Designing a minibinder for an HTH cro/C1-type protein

The target is a protein from Enterococcaceae that contains a cro/C1-type helix-turn-helix (HTH) domain. The site is mostly helical, and an 87-residue minibinder meets it with two helices and the loop between them.

Target sequence: MFYGKSLQLARMLHGLSRKELGERLNVTEQSIWQFEKQMTEPSFENVLQLKNILQVKSSFSLNNQLLHKHFQRIILLTVKQMLFLEKKRTVKLSI

Starting binder: MDRGVELIKVAVEYLLELAENGLMPLEEVKKDVKEILDAGGELIRAKAEVARKRGDIKRANRLLRDFRNIMVEARKEIERLEREEAQ

Predicted structure:
């Protein structure tokens, strides 16, 4: 299961720091970091809270290739949009 | 680590894990990784140019080095996955 990087990416796409996500889950920033590195596993309650906060349907089902292709397409477009917007912001700041 | 560099790195690693776990065809993932690296490269070069113009040469070099490392690691992982498919 590779949910750690998925968690990190989903958190970043929602604009949340580890501290902010931790506050919503009532865990420490360190706990979030450990979840993302897969050093510890979130509790069942934490997983349910994460699905709700990050609006990820039963998204960590690794056995449905069609579902993963759909999520991969959404994530790709979102990441590209964020990179493009950050580039525009960077160029504006140089003026 | 710059936030843009981190986003590029995590996105590339996520895509390659999809291929590693057999959830997406490697050839489709390679195309997606290229798209992220192309868009990411544009961002990082812009950030490095701004840093150079402000006299912060260390930041400019660090940005480019970190992005190059992402590209190198992605290539290594793709080559590893290609070898596994050939078996």
């Amino acid at each position: 299961m590779f949910y750690g990087k998925s968690l990190q990416l989903a958190r970043m796409l929602h604009g949340l720091s580890r501290k902010e996500l931790g506050e919503r889950l009532n865990v420490t920033e360190q706990s979030i970091w450990q979840f993302e590195k897969q050093m510890t596993e979130p509790s069942f309650e934490n997983v349910l809270q994460l699905k709700n906060i990050l609006q990820v349907k039963s998204s960590f089902s690794l056995n449905n290739q069609l579902l993963h292709k759909h999520f991969q397409r959404i994530i790709l477009l979102t990441v590209k949009q964020m990179l493009f917007l950050e580039k525009k912001r960077t160029v504006k700041l140089s003026i | 680590m710059d936030r843009g560099v981190e986003l590029i790195k995590v996105a590339v690693e996520y895509l390659l894990e999809l291929a590693e776990n057999g959830l997406m065809p490697l050839e489709e993932v390679k195309k997606d990784v290229k798209e992220i690296l192309d868009a990411g490269g544009e961002l990082i070069r812009a950030k490095a140019e701004v840093a150079r113009k402000r006299g912060d040469i260390k930041r400019a070099n660090r940005l480019l080095r970190d992005f190059r490392n992402i590209m190198v690691e992605a290539r290594k992982e793709i080559e590893r996955l290609e070898r596994e498919e050939a078996q």

At the outset, binder helix 1 lies against target K5, Q8, L9 and M12 and reaches across to I75, V79 and L83. The loop sits by target H68, and helix 2 follows the target from Q72 to S94. The structures and binding effects described here may be plausible, but all are computed rather than measured. Changes always refer to binder residues, and each round starts from the best design so far.

1. The first change is D32Q in helix 2, where the aspartate hydrogen-bonds to target Q72 and rests against L76. Against the starting design, D32Q likely wins on binding. The glutamine lies against Q72 with a backbone hydrogen bond, and the binder shifts, bringing its A11 onto target I75 while its I8 leaves L83. A longer, neutral side chain may suit this uncharged patch better. D32Q is kept.

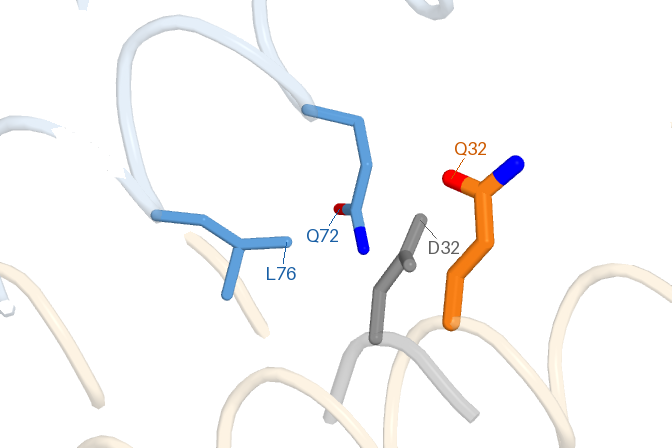
D32Q beside target Q72 and L76, with the old side chain gray, the new one orange and target residues blue. Only one of the repeated predictions is pictured each time, with dashes for its possible hydrogen bonds; a bond that most other predictions lack is treated as absent in the text.

2. L7S/L18N changes two leucines of helix 1: L7 touches target M12 and T78, and L18 touches H68. In this variant, predicted recognition of the target is far poorer than in the best design so far. The binder cannot be placed reliably. Lost hydrophobic contact is a plausible cause, though this round alone cannot say which change matters. Both are dropped.

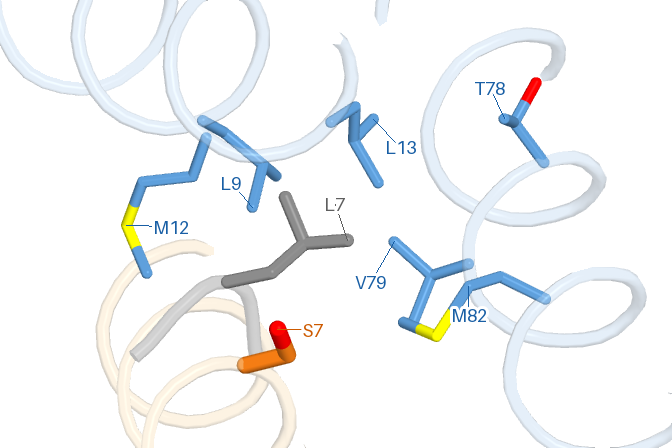
L7S among target M12, L13, T78 and M82.

3. V10F/E49A alters a helix 1 valine lying against target Q8, L9 and M12, and a helix 2 glutamate touching T90. Applied to this binder, the pair is predicted to be detrimental to binding. F10 also reaches target K5, but binder E13 loses its salt bridge to that lysine, and A49 has no lasting contact. The ring may crowd K5, although the two changes cannot be separated. Neither is kept.

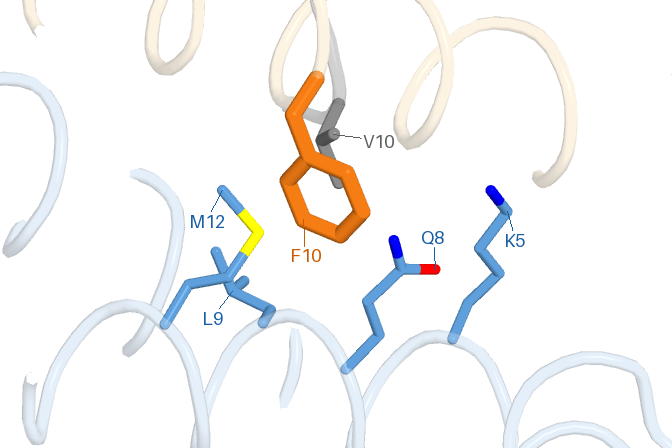
V10F with target K5, Q8, L9 and M12.

4. L18N now comes alone, replacing the leucine that touches target H68. With it, the predicted association seems to hold. The asparagine only grazes H68, so that contact appears dispensable, which points to L7S as the likely source of the loss in round 2. With no clear gain, L18 stays.

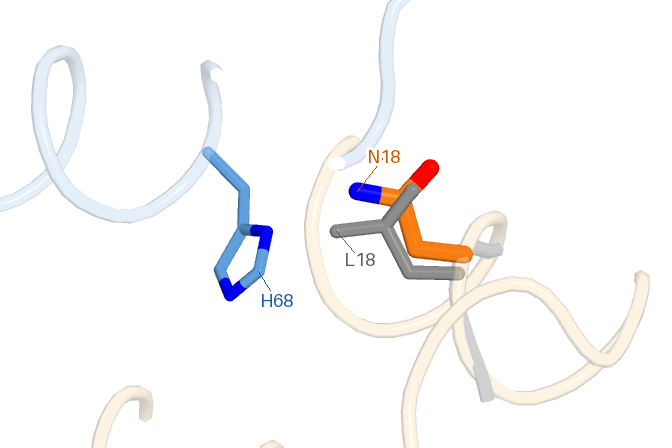
L18N next to target H68.

5. R3Y replaces an arginine near the start of helix 1 that only brushes target M12 and G15. With R3Y, the modelled complex seems far more tightly bound. The tyrosine lies against target M12 and M82 and hydrogen-bonds to the M12 backbone, while binder N21 gains contact with target L62. The ring probably gives the methionines a broad nonpolar face that the flexible, charged arginine lacks. R3Y is carried forward.

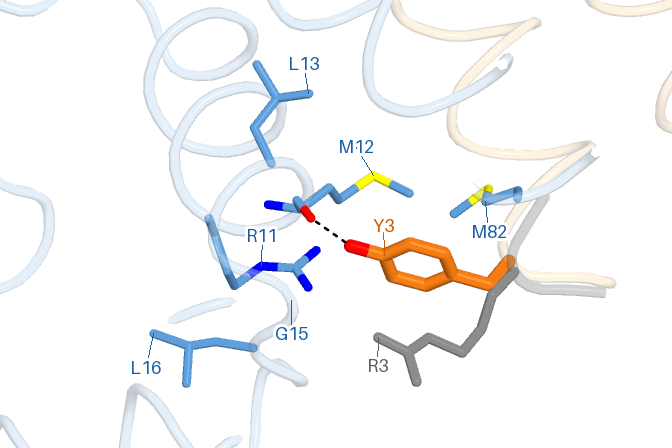
R3Y with target M12, G15, L16 and M82.

6. G4D/K53R changes a helix 1 glycine that grazes target M82, and a helix 2 lysine that touches T90 and L93 and hydrogen-bonds to S94. The prediction: binding improves over the best design so far. D4 still only grazes M82, and R53 hydrogen-bonds to the T90 backbone. Binder Y3 leaves M82 for target G15 and L16, adding a hydrogen bond to the L16 backbone. These backbone bonds may explain the gain, but neither change can be credited alone. Both are kept.

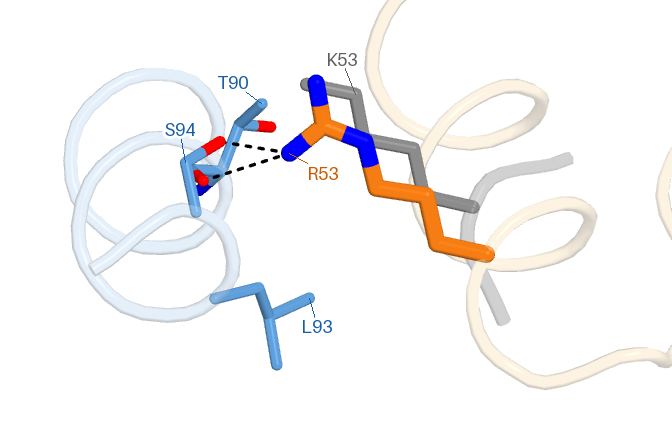
K53R near target T90, L93 and S94.

7. E17M replaces a helix 1 glutamate that hydrogen-bonds to target Y3 and forms a salt bridge with K5. Against the best design so far, it likely loses on binding by a wide margin. Methionine still touches target Y3 but makes neither polar interaction. The binder shifts, and its own Y3 loses target G15 and L16. The carboxylate probably helps hold helix 1 in register, and E17 stays.

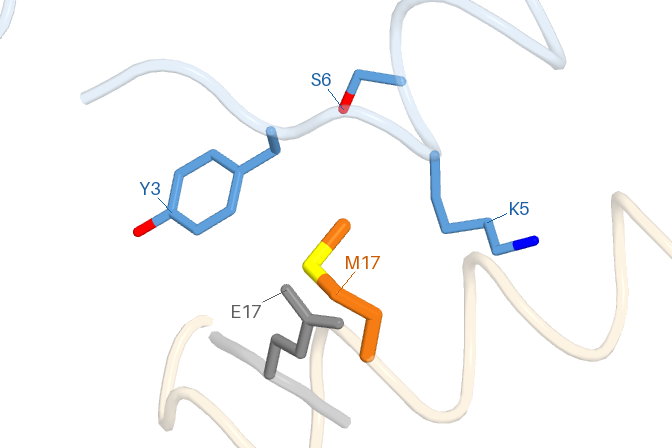
E17M with target Y3, K5 and S6.

8. L43A changes a helix 2 leucine that sits against target M82, L83 and E86. In this variant, recognition of the target is expected to be far poorer. Alanine touches only K87, and the binder shifts, bringing its D4 close to the like-charged target E86. The leucine's bulk likely seats helix 2 on this partly hydrophobic surface. L43 is retained.

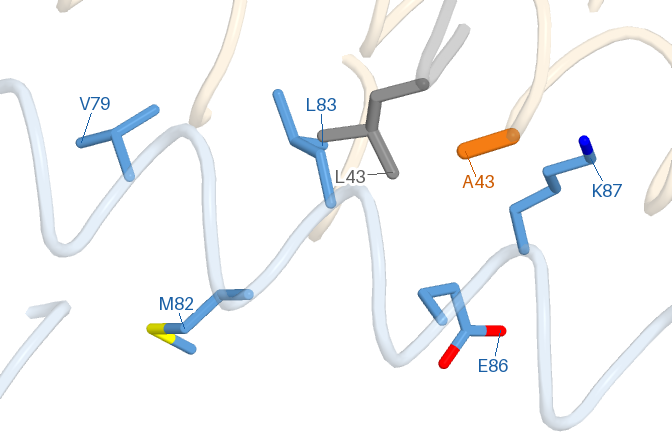
L43A facing target M82, L83, E86 and K87.

9. L23N alters the loop leucine that contacts target L62. Applied to this binder, it is predicted to be strongly detrimental to binding. Asparagine leaves L62 and merely skims H68, and binder L7 loses target M82. A small polar amide is probably a poor substitute in a contact between two leucines. The change is discarded.

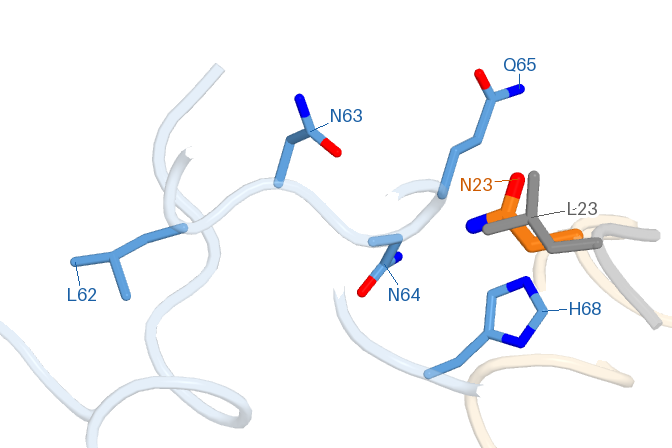
L23N near target L62, N63 and H68.

10. Y3K/Y14F replaces two tyrosines of helix 1. Binder Y3 lies against target M12, G15 and L16, with hydrogen bonds to the backbone. Binder Y14 sits among target Y3, K5, L9, H68 and F71 and hydrogen-bonds to H68. With this pair, the predicted association seems to deteriorate sharply. The binder shifts, K3 hardly reaches M12, and F14 trades target Y3, H68 and F71 for Q72 and L76. Losing either tyrosine's hydrogen bonding could be responsible. Neither change is kept.

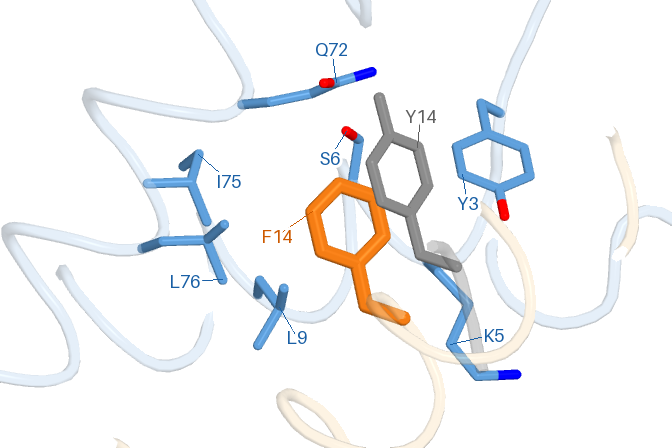
Y14F among target K5, L9, Q72 and L76.

11. Y3E/Y14E puts glutamates in place of the same tyrosines, one lying by target M12 and L16, the other by L9, H68 and F71. The modelled complex seems far more loosely bound, and no dependable arrangement emerges. Placing charges where rings meet nonpolar side chains is probably costly, though each position's share is unknown. The tyrosines stay.

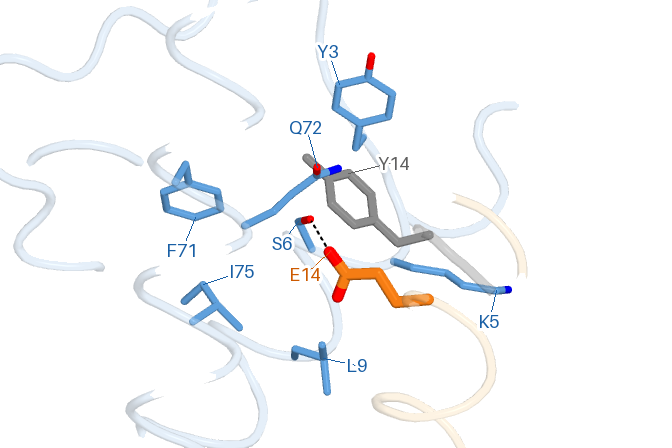
Y14E with target Y3, K5, L9 and F71.

12. E49K reverses the charge of a helix 2 residue that by now has no stable target contact. The prediction: binding holds about steady. Lysine finds no lasting partner either, which is probably why the charge matters little here. E49 is left in place.

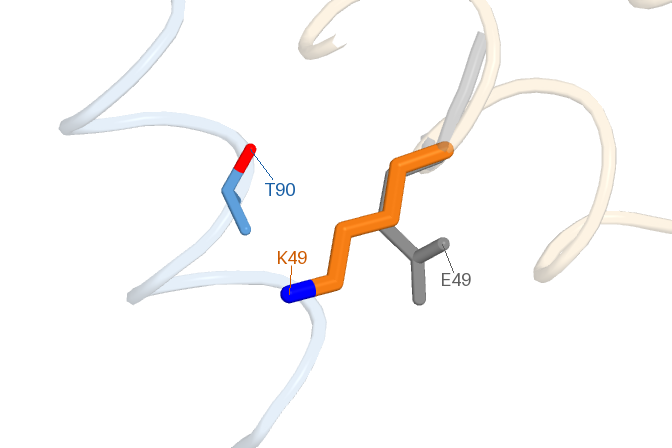
E49K and target T90.

13. V10M changes the helix 1 valine, now resting on target Q8 and L9. Against the best design so far, it likely loses heavily on binding. The binder's position becomes uncertain, so there are no new contacts to interpret. A longer side chain may not fit where the helices meet. V10 is retained.

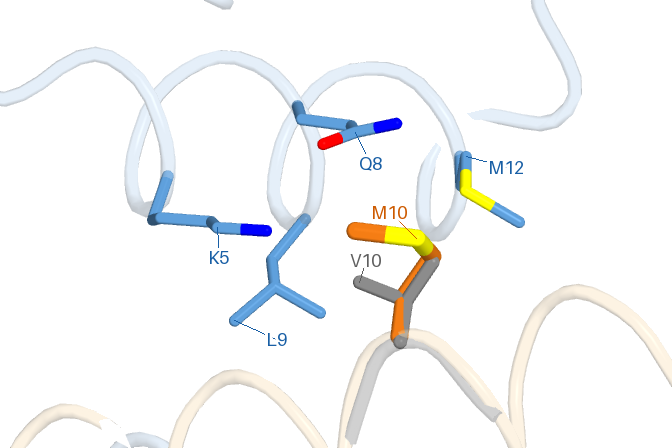
V10M facing target K5, Q8, L9 and M12.

14. Y3R/Y14Q replaces the tyrosines that hydrogen-bond to the target backbone at M12 and L16, and to H68, respectively. In this variant, computed recognition of the target is far poorer. R3 only brushes M12 and M82. In a shifted complex, Q14 hydrogen-bonds to target S6 but loses Y3, H68 and F71. Round 5 suggests that returning to arginine contributes, and the missing ring at position 14 may add to the cost. Both changes are dropped.

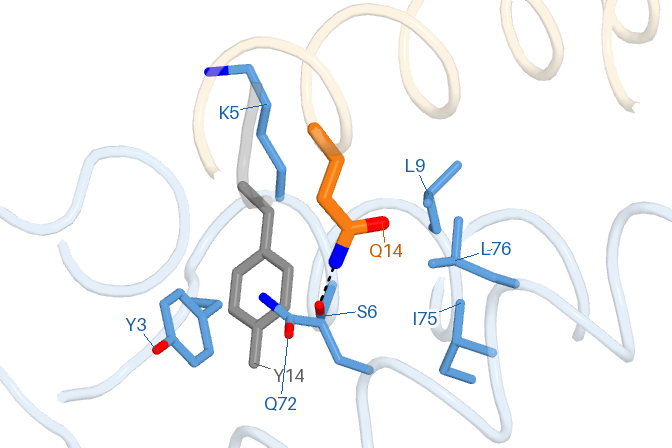
Y14Q beside target Y3, K5, S6 and L9.

15. E6P changes a helix 1 glutamate that leans on target M12. Applied to this binder, it is predicted to be highly detrimental to binding, and the model offers no trustworthy placement. Proline lacks the backbone NH used in helical hydrogen bonds, so it may distort the segment carrying binder Y3 and L7. E6 stays.

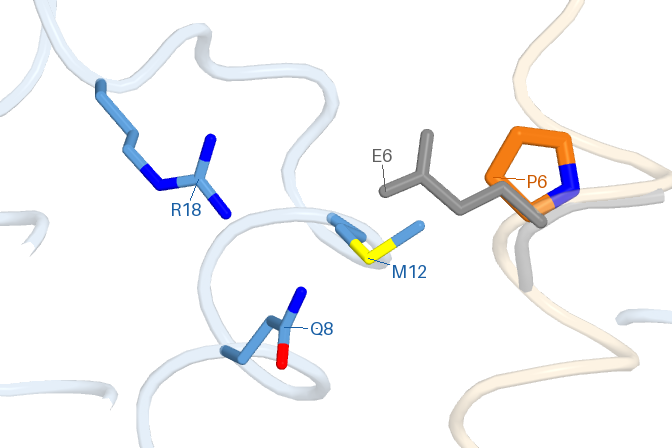
E6P near target Q8, M12 and R18.

16. L23M exchanges the loop leucine on target L62 for methionine. With it, the predicted association seems to deteriorate greatly. Methionine touches target Y3 and N63 instead, and binder E42 loses its salt bridge to target K87. Together with L23N, this suggests that leucine's shape matters and that hydrophobicity alone is not enough. L23 is retained.

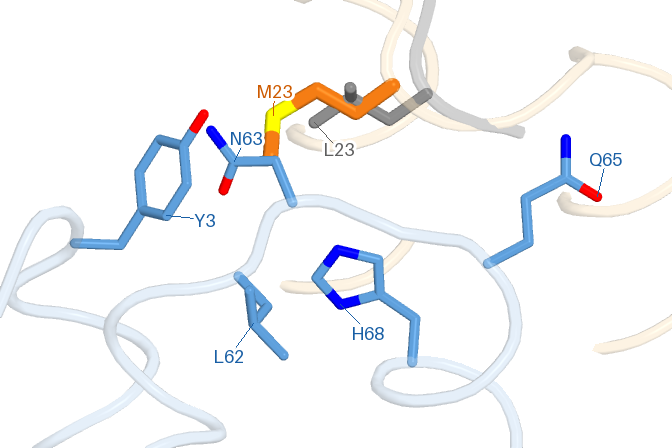
L23M with target Y3, L62 and N63.

17. V10Q/L23S alters the valine on target Q8 and L9 along with the loop leucine on L62. The modelled complex seems much more loosely bound and has no well-defined geometry. Both changes make nonpolar contact residues polar, and either could account for the loss. Neither is carried forward.

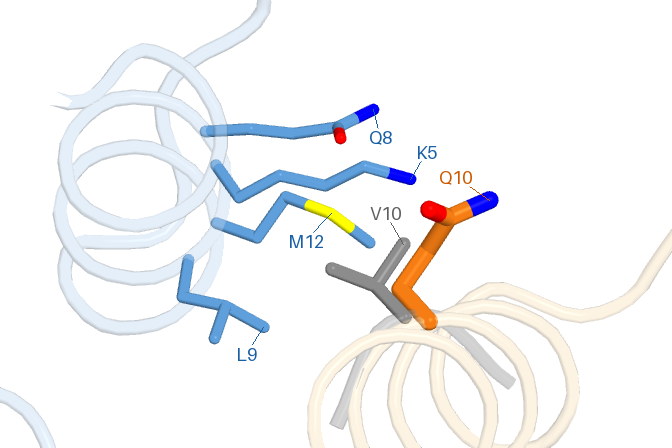
V10Q beside target K5, Q8, L9 and M12.

18. Y14F/Q32E changes the tyrosine that hydrogen-bonds to target H68 and the helix 2 glutamine that touches Q72. The prediction: binding deteriorates steeply. The binder shifts, F14 again moves to Q72 and L76, and E32 forms a salt bridge with target K80. The resemblance to round 10 suggests that the hydroxyl positions the ring, but the acid at 32 may also pull the binder out of place. A new salt bridge need not mean a better interface, and the pair is dropped.

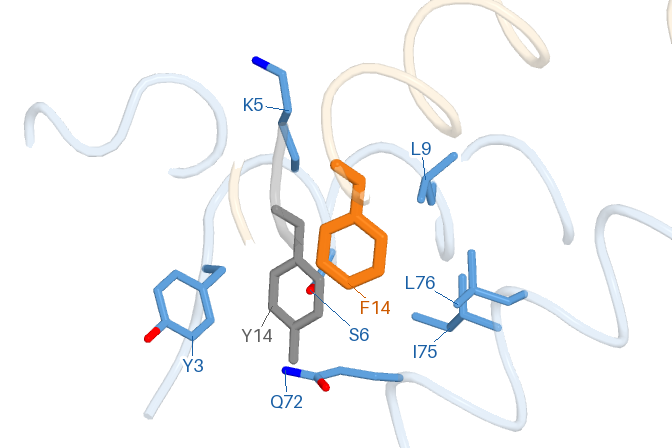
Y14F with target K5, L9, Q72 and L76.

19. V10Y puts tyrosine in place of the valine against target Q8 and L9. Against the best design so far, it likely loses on binding by a large margin. No reliable complex is obtained. Every replacement tried here is larger than valine, so limited room is a reasonable inference. V10 stays.

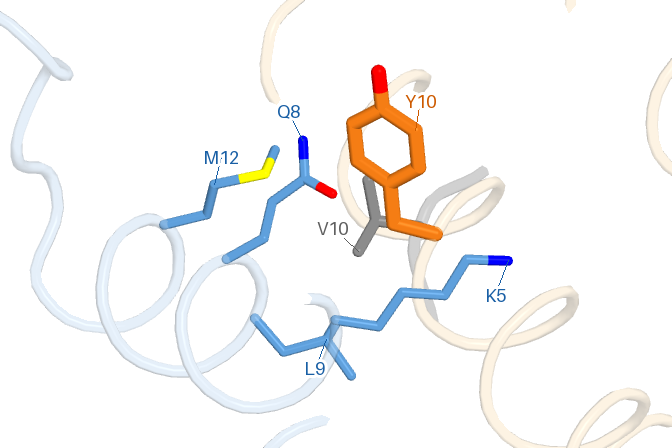
V10Y near target K5, Q8, L9 and M12.

The best design overall comes from round 6 and carries R3Y/G4D/D32Q/K53R. It is predicted to bind far better than the starting design, with a confidently modelled interface.

Final sequence: MDYDVELIKVAVEYLLELAENGLMPLEEVKKQVKEILDAGGELIRAKAEVARRRGDIKRANRLLRDFRNIMVEARKEIERLEREEAQ

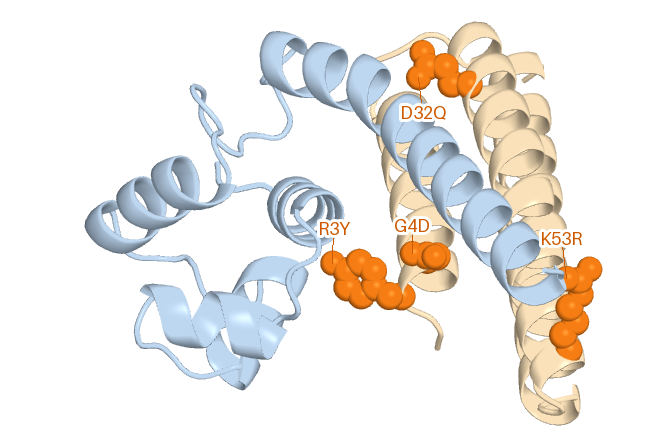
The whole final complex, with the target pale blue, the binder pale orange and the side chains of R3Y/G4D/D32Q/K53R as orange spheres.

For this target, the predictions favor a helix 1 anchored by two tyrosines. Binder Y3 covers target M12, G15 and L16 and bonds to the backbone there, while Y14 sits by target L9, H68 and F71. The case for Y14 is less direct, since it never changes alone. Between them, the models prefer a compact valine at 10 and probably a hydrophobic residue at 7. Further along, they favor glutamate at 17 for target Y3 and K5, and leucine at loop position 23 for target L62.

On helix 2, the predictions favor neutral glutamine at 32 beside target Q72 and a bulky leucine at 43 against M82 and L83. Binder R53 and D4 are supported only as a pair, and positions 18 and 49 tolerate the single changes tried. The changes to avoid, by these predictions, are proline at 6, larger side chains at 10, alanine at 43, loss of the acid at 17, replacement of the leucine at 23, and charged residues in place of the tyrosines.